An antibody Fv against ferrous iron transport protein A

The binder covers a patch of ferrous iron transport protein A, from Eubacteriales, made of one side of a helix, several short stretches of strand and the loops beside them. The patch mixes charged side chains with hydrophobic ones.

The target sequence, possibly one domain of the protein, is: MPLIMAETGKCYTVKEIRGGKEAKHRLEKLGFVEGAAIEIISRQGGNTIVKVFECRVAIGAGMATKIIV

The starting heavy and light variable domains are: VH: EVQLVESGGGLVKPGGSLKLSCAASGFTFEDHIMSWVRQTPEKRLEWVAMIFPDGSRTYYPDSVKGRFTISRDNAKNTLYLQMSSLRSEDTAMYYCARPISSDKHQYWGQGTLVTVSS VL: DIQMTQSPASQSASLGESVTITCLASQTISGALAWYQQKPGKSPQLLIYAADRLADGVPSRFSGSGSGTKFSFKISSLQAEDFVSYYCQQLYSLPYTFGGGTKLEIK

Predicted structure:
């Protein structure tokens, strides 16, 4: 399912990154690689706060639809 | 063709230092997380370092923290591992690796051997 | 640290048989598990990521399953080239620990 649909307080594994080449590069630079563990910390104003590789990252709704867990 | 080529291994006495290099080609190096993984003589695999694409974040297990430093030079497409205060348990084959990405590939070099012995 | 207990340490089997290798995590790793193959004298090569997804170019006779703490890796219809070593690795939390490995030997 897309990350935007994921439950707050739960952990997931990145299964796929969708979208164009530029979107994939941006997400991968933030640590969103296939097989990586992510934790959904909170949601605020259309943003999803996630933890990946010990870093908290804010992901907008458009980018959160491209991360499949 | 993606290639990762490690160098800088060798024989060193306990307490000594070595700097390993990994020359990368065939992909946009600056876009990727990079790692070092080692394999002991007993064939155990151990993750030893990870670095973010811009070099801003580095991570280590407690076994090497404070003794090893991962770094990168994106202009030279080169990954480094500075090792100091080496111990006999650091003897291993050291592999440079690019973790799996959206192309569904992971890449490893052939490794460079580090032997820590009196 | 998350300990990965891989079993068996070695396994004998014949061509055409199926084998299953297990990894147990000391705490949940939420499906963040990879399986590797290592041929003698070579670096490890990724076979499976996210517990059950094949890496590109990996034959379908390889499969993975599990979630939480118990994970299985299966090779169906063993080929001669499959009699090598296999490792699991958790990618859930640092440090990213490996299982102890399984050497697969031909009977």
């Amino acid at each position: 399912m897309p990350l935007i649909m994921a439950e707050t307080g739960k952990c997931y594994t990145v299964k796929e990154i969708r979208g164009g080449k530029e979107a994939k590069h941006r997400l991968e630079k933030l640590g969103f690689v296939e097989g990586a563990a992510i934790e959904i910390i909170s949601r605020q104003g259309g943003n999803t706060i996630v933890k990946v590789f010990e870093c908290r990252v804010a992901i907008g709704a458009g980018m959160a639809t491209k991360i499949i867990v | 063709e993606v290639q990762l080529v490690e160098s800088g291994g060798g024989l060193v006495k306990p307490g000594g230092s070595l700097k390993l290099s990994c020359a990368a080609s065939g992909f946009t190096f600056e876009d990727h997380i990079m790692s070092w993984v080692r394999q002991t003589p007993e064939k155990r695999l151990e993750w030893v370092a990870m670095i973010f694409p811009d070099g801003s974040r580095t991570y280590y297990p407690d076994s090497v923290k404070g003794r090893f430093t991962i770094s990168r030079d994106n202009a030279k497409n080169t990954l480094y591992l500075q090792m100091s205060s080496l111990r006999s348990e650091d003897t291993a084959m050291y592999y440079c690796a690019r973790p799996i990405s959206s192309d569904k590939h992971q890449y490893w070099g052939q490794g460079t051997l580090v032997t820590v012995s009196s | 640290d998350i300990q990965m207990t891989q079993s068996p340490a070695s396994q004998s089997a014949s061509l055409g048989e199926s084998v299953t290798i297990t990894c147990l995590a000391s705490q949940t790793i939420s499906g963040a598990l990879a399986w590797y193959q290592q041929k003698p004298g070579k670096s490890p090569q990724l076979l499976i990521y996210a517990a059950d997804r094949l890496a590109d170019g990996v034959p379908s006779r390889f499969s993975g399953s599990g979630s939480g703490t118990k994970f299985s890796f299966k090779i169906s219809s063993l080929q001669a080239e499959d009699f090598v070593s296999y490792y699991c690795q958790q990618l859930y939390s640092l440090p990213y620990t490996f299982g102890g490995g399984t050497k697969l030997e031909i009977k």

Residues are numbered sequentially along each chain, with no antibody numbering scheme. Every structure and outcome here is a computational prediction, untested by experiment. Each step makes one substitution in the current lead, which is at first the starting design.

Step 1. Light G31, in CDR-L1, only grazes target T13. What does light G31D do?

Result: The score is essentially unchanged, and the substitution is not kept. The aspartate forms a hydrogen bond to target T13 and a salt bridge with target K15. However, light S30 and Y49 each lose a hydrogen bond to the target, so gains and losses may cancel.

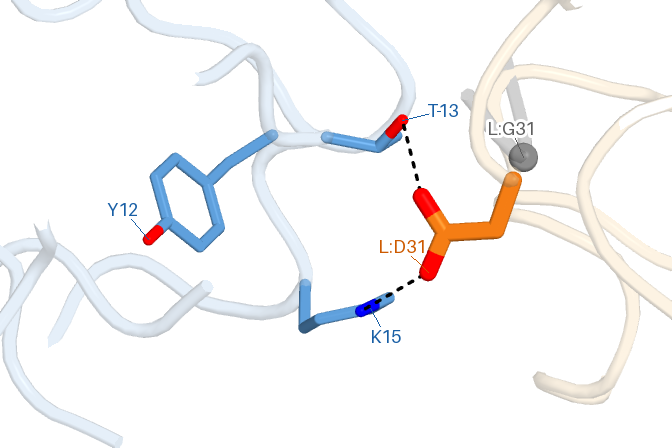
Light G31D beside target Y12, T13 and K15, with the old side chain in gray, the new one in orange and target residues in blue. Throughout, dashed lines are the polar contacts of just the one model drawn; the discussion ignores those that don't recur across predictions.

Step 2. Light L94, in CDR-L3, makes faint contact with target E54. How does its isomer fare in light L94I?

Result: The substitution is predicted to strengthen binding, and this design becomes the current lead. The isoleucine has no steady contact with the target. Meanwhile, target E34 trades a hydrogen bond with light Y49 for a backbone one with heavy S102. That swap also occurs in step 1, so the contacts do not explain the gain.

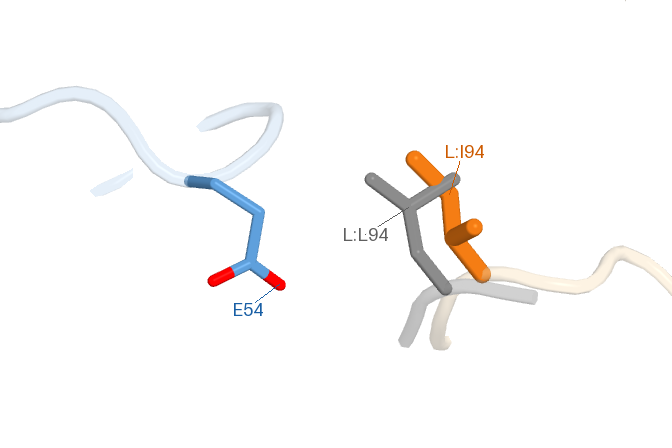
Light L94I near target E54.

Step 3. With light I94 in place, light G31 still just brushes target T13. What does light G31D do in this setting?

Result: The design scores level with the current lead, and glycine stays. The aspartate again bonds to target T13 and K15, but light D52 loses its salt bridge with K15, and light A32 and A50 lose backbone hydrogen bonds. The new acid seems to compete for partners that are already engaged.

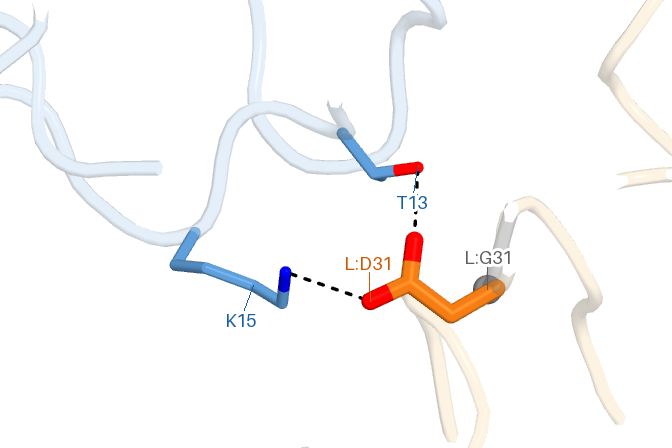
Light G31D with target T13 and K15.

Step 4. Heavy I33, in CDR-H1, sits loosely against target E28, G31, V33 and F53. Does heavy I33L change anything?

Result: The predicted effect is neutral, so isoleucine remains. Leucine packs against target V33 and F53. Both side chains are hydrophobic and equal in size, and either probably suits this nonpolar spot.

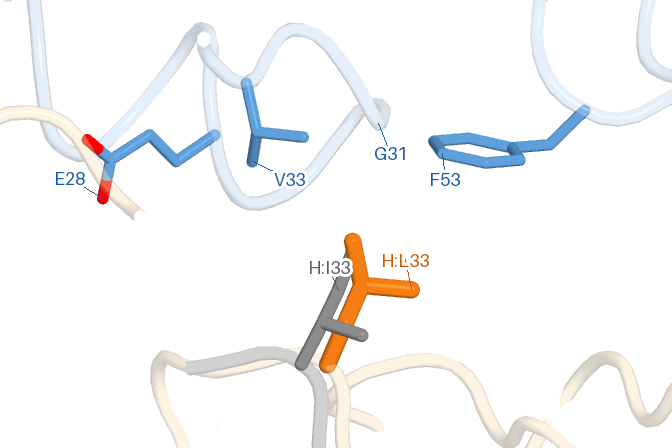
Heavy I33L among target E28, G31, V33 and F53.

Step 5. What if the same isoleucine, with its light contacts around target V33 and F53, is replaced through heavy I33P?

Result: The variant scores far below the current lead and is discarded. No reliable binding pose emerges. Unlike leucine, proline is short, restricts the backbone and has no amide hydrogen, so it may distort the end of CDR-H1.

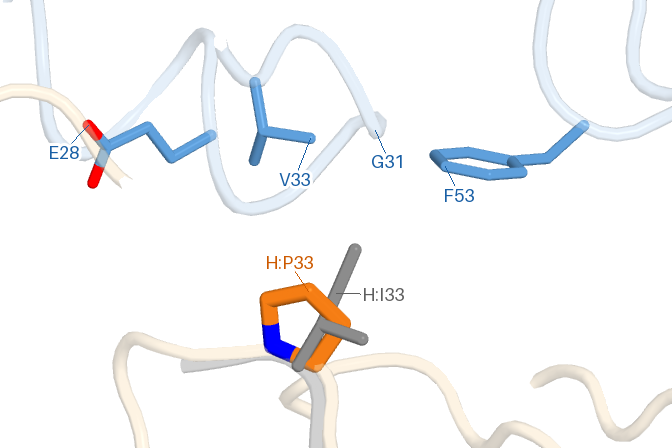
Heavy I33P with target E28, G31, V33 and F53.

Step 6. Light A32, in CDR-L1, makes a backbone hydrogen bond to target T13. What is the effect of light A32V?

Result: It is expected to hurt, and alanine is retained. The complex can no longer be placed with confidence. A backbone bond requires a close approach, which valine's two extra methyl groups may obstruct.

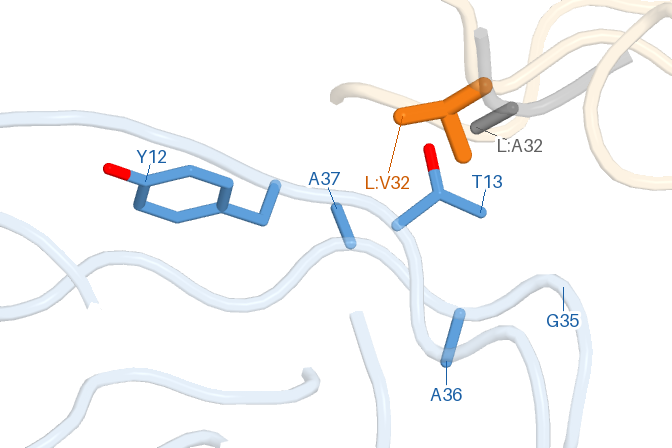
Light A32V beside target Y12, T13, G35, A36 and A37.

Step 7. Light A50, in CDR-L2, has a backbone hydrogen bond to target K15. How does light A50E compare?

Result: It is inferior by the score and is set aside. The glutamate lies against target Y12 and hydrogen bonds to the side chain and backbone of target T13. The whole pose shifts, and despite some new heavy chain contacts, heavy D31 loses target H25 and heavy R57 loses target C55. The longer side chain may fit only by displacing the binder.

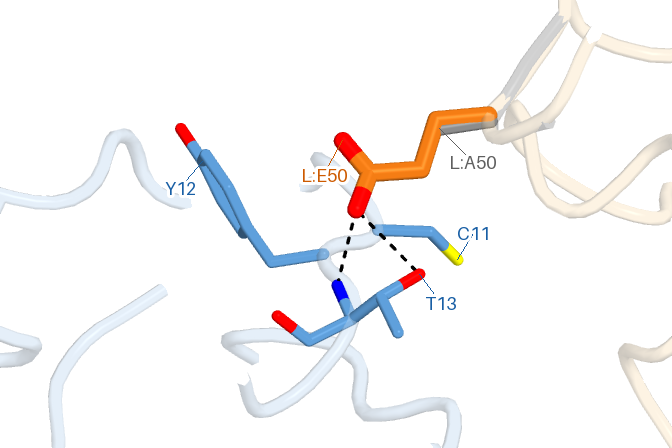
Light A50E with target C11, Y12 and T13, the old binder laid onto the new pose.

Step 8. Heavy F52, in CDR-H2, rests on target G31 and F53. What follows from heavy F52T?

Result: The predicted effect is strongly negative, so phenylalanine stays. The variant has no dependable pose. A broad ring can lie close over a glycine and meet another aromatic ring, and threonine is probably too small to do either job.

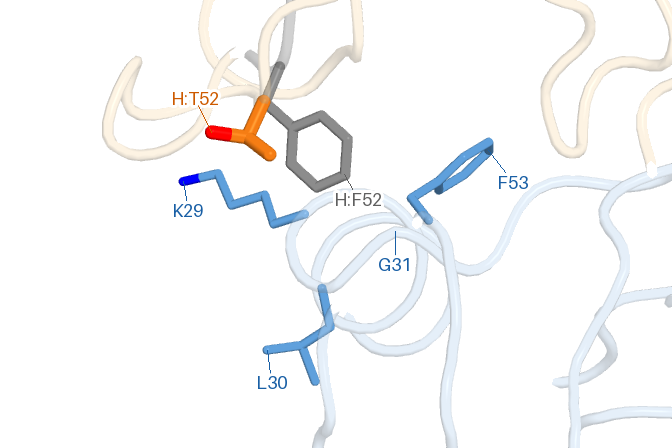
Heavy F52T near target K29, L30, G31 and F53.

Step 9. How does heavy F52S fare, with serine replacing that ring against target G31 and F53?

Result: This design also scores far below the current lead and is dropped. Its placement on the target is uncertain. Serine offers even less nonpolar surface than threonine, which is consistent with a need for hydrophobic bulk here.

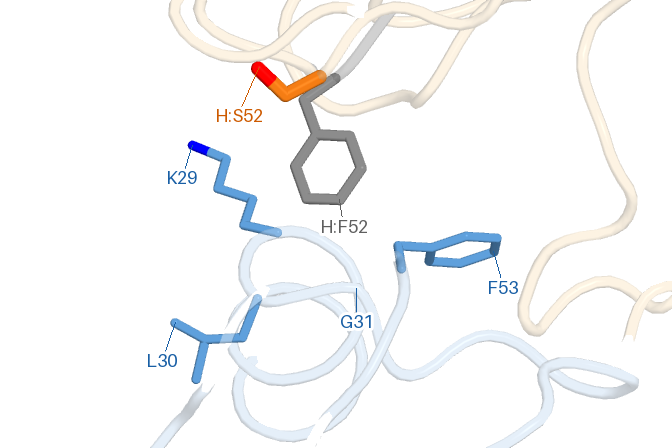
Heavy F52S near target K29, L30, G31 and F53.

Step 10. Heavy H32, in CDR-H1, hydrogen bonds to E28 on the target helix. What does heavy H32R bring?

Result: No clear change in binding is predicted, and histidine is kept. Arginine forms a salt bridge with target E28. One polar contact replaces another, and the added attraction may be offset by the cost of stripping water from a charge and ordering a long side chain.

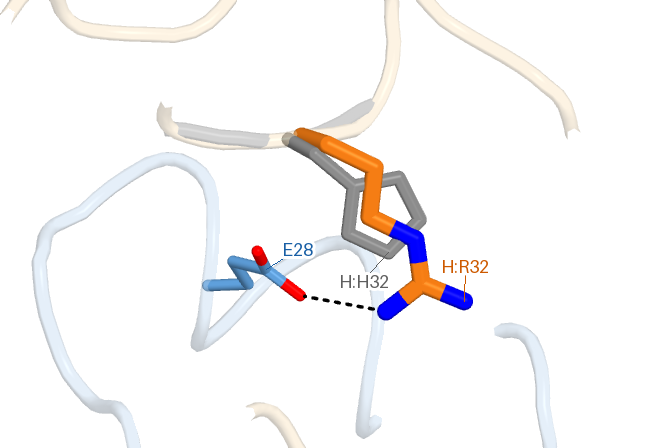
Heavy H32R beside target E28.

Step 11. What happens when light A50, with its backbone bond to target K15, takes a hydrophobic side chain in light A50I?

Result: The substitution is predicted to weaken binding and is not adopted. No convincing pose is found. Since both glutamate and isoleucine fall short of alanine, size is a likelier problem than polarity.

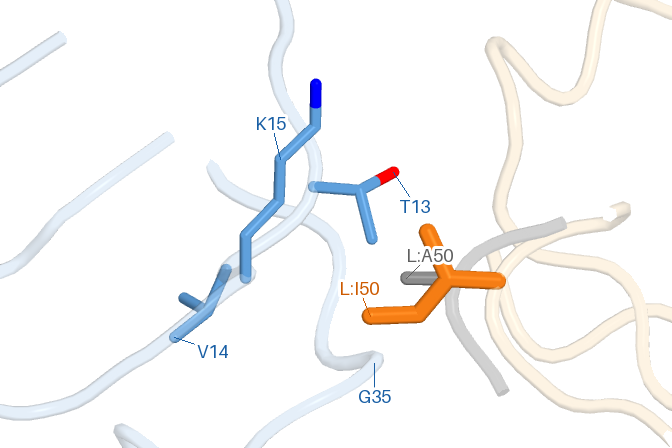
Light A50I beside target T13, V14, K15 and G35.

Step 12. Heavy P53, in CDR-H2, lies against K29 of the target helix. What does heavy P53R do?

Result: It is expected to hurt badly, and proline stays. The prediction settles on no trustworthy arrangement. Arginine would bring a positive charge next to a lysine, and losing proline may also loosen the loop that holds heavy F52. This one variant cannot separate the two explanations.

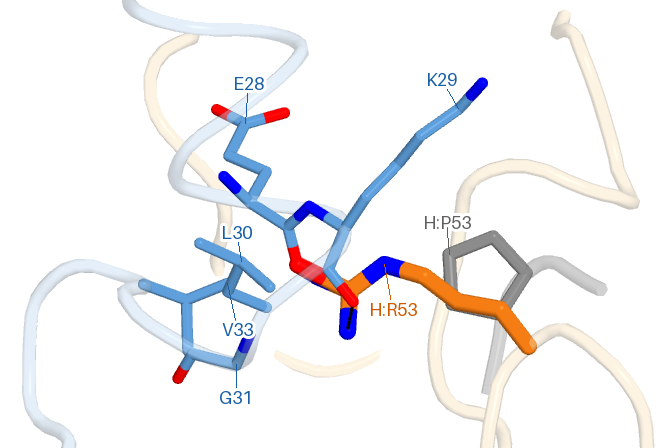
Heavy P53R near target E28, K29, L30, G31 and V33.

Step 13. Light Y92, in CDR-L3, packs against target C11 and A37. Does removing its hydroxyl through light Y92F matter?

Result: The two designs score about alike, so the current lead keeps tyrosine. Phenylalanine makes the same two contacts, suggesting that the ring does the work. Elsewhere, heavy D31 loses a hydrogen bond to target H25 and heavy I100 loses its packing with target E34, at no evident net cost.

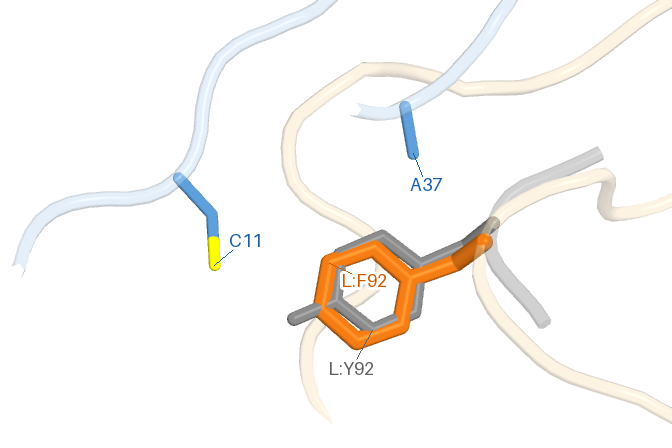
Light Y92F with target C11 and A37.

Step 14. What comes of heavy F52E, which puts an acid where the ring meets target G31 and F53, not far from target K29?

Result: The variant is far inferior by the score and is rejected. It yields no credible docked structure. Any attraction to the lysine apparently fails to make up for the ring, and all three polar replacements point to a need for nonpolar packing.

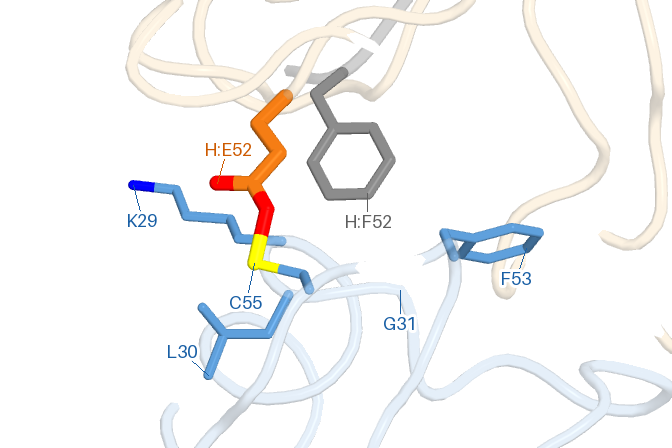
Heavy F52E near target K29, L30, G31, F53 and C55.

Step 15. Light A50 still holds its backbone bond to target K15. How does an aromatic side chain fare in light A50Y?

Result: The predicted effect is large and negative, and alanine again remains. The binder's position is left unresolved. Tyrosine is the biggest of the three replacements here and does worst, which supports the inference that space beside the target strand is tight.

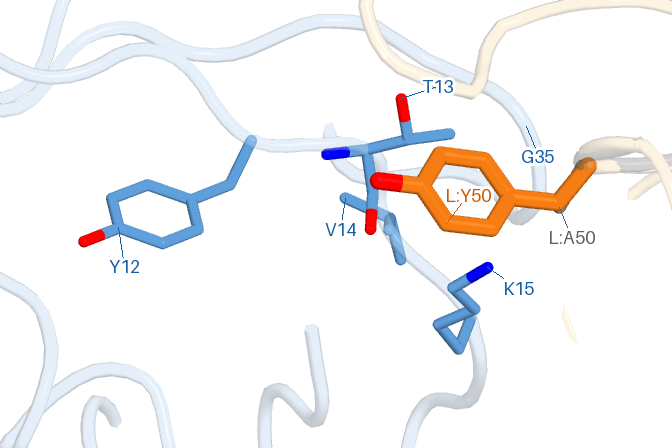
Light A50Y with target Y12, T13, V14, K15 and G35, the variant laid onto the earlier design's pose.

Step 16. Light R53, in CDR-L2, packs against target K15. What is the effect of light R53S?

Result: The design scores above the current lead and takes its place. Serine hardly reaches target K15, while light Y49 gains a hydrogen bond to that lysine's backbone and light Y92 loses contact with target A37. Removing a positive charge beside the lysine probably relieves repulsion, so giving up a contact can be favorable.

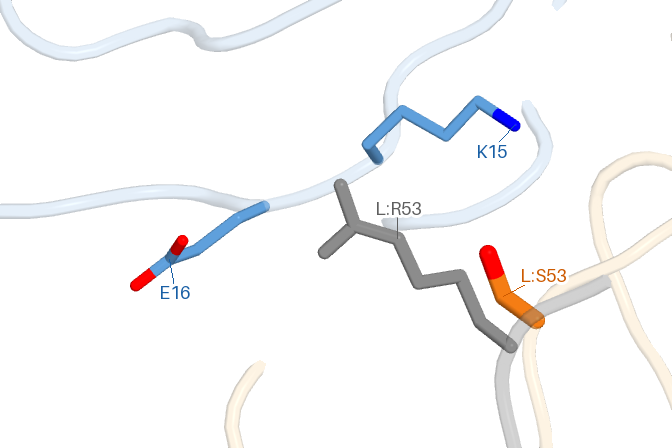
Light R53S beside target K15 and E16.

Step 17. Heavy P99, in CDR-H3, has no steady contact with the target. What does heavy P99R do?

Result: It is expected to help, and the variant becomes the current lead. Arginine packs against target V33, and heavy I33 now packs against target V33 and F53, although light Y96 loses contact with F53. No salt bridge is seen for the arginine, so the benefit may come from its long aliphatic stem filling space, or from a freer loop backbone.

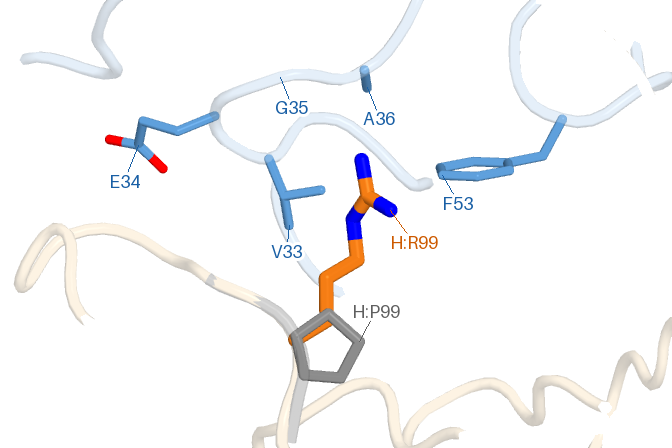
Heavy P99R among target V33, E34, G35, A36 and F53.

The best design overall carries light L94I, light R53S and heavy P99R. It scores far above the starting design, and its predicted interface is moderately confident.

Its sequences are: VH: EVQLVESGGGLVKPGGSLKLSCAASGFTFEDHIMSWVRQTPEKRLEWVAMIFPDGSRTYYPDSVKGRFTISRDNAKNTLYLQMSSLRSEDTAMYYCARRISSDKHQYWGQGTLVTVSS VL: DIQMTQSPASQSASLGESVTITCLASQTISGALAWYQQKPGKSPQLLIYAADSLADGVPSRFSGSGSGTKFSFKISSLQAEDFVSYYCQQLYSIPYTFGGGTKLEIK

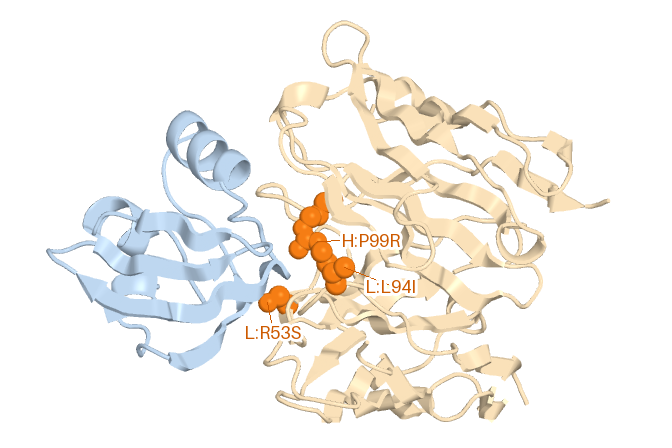
The whole final complex, with the target in pale blue, the binder in pale orange and the side chains that differ from the start as orange spheres.

On this target, the predictions favor hydrophobic cover over G31, V33 and F53. That means keeping the aromatic ring at heavy 52, isoleucine or leucine at heavy 33, and a long side chain, here arginine, at heavy 99. Heavy M50 and Y59 also meet target F53, though neither is varied.

Along target C11 to K15, the predictions favor a close approach, with alanine at light 32 and 50 and either tyrosine or phenylalanine at light 92. Beside target K15, where light D52 already supplies a salt bridge, they prefer serine to arginine at light 53. Isoleucine is favored over leucine at light 94 for reasons that remain unclear.

The predictions argue against polar replacements for heavy F52, proline at heavy 33, arginine in place of heavy P53, and added bulk at light 32 or 50. New salt bridges to target K15 or E28 bring no net predicted gain, so a new contact is best judged together with whatever it displaces.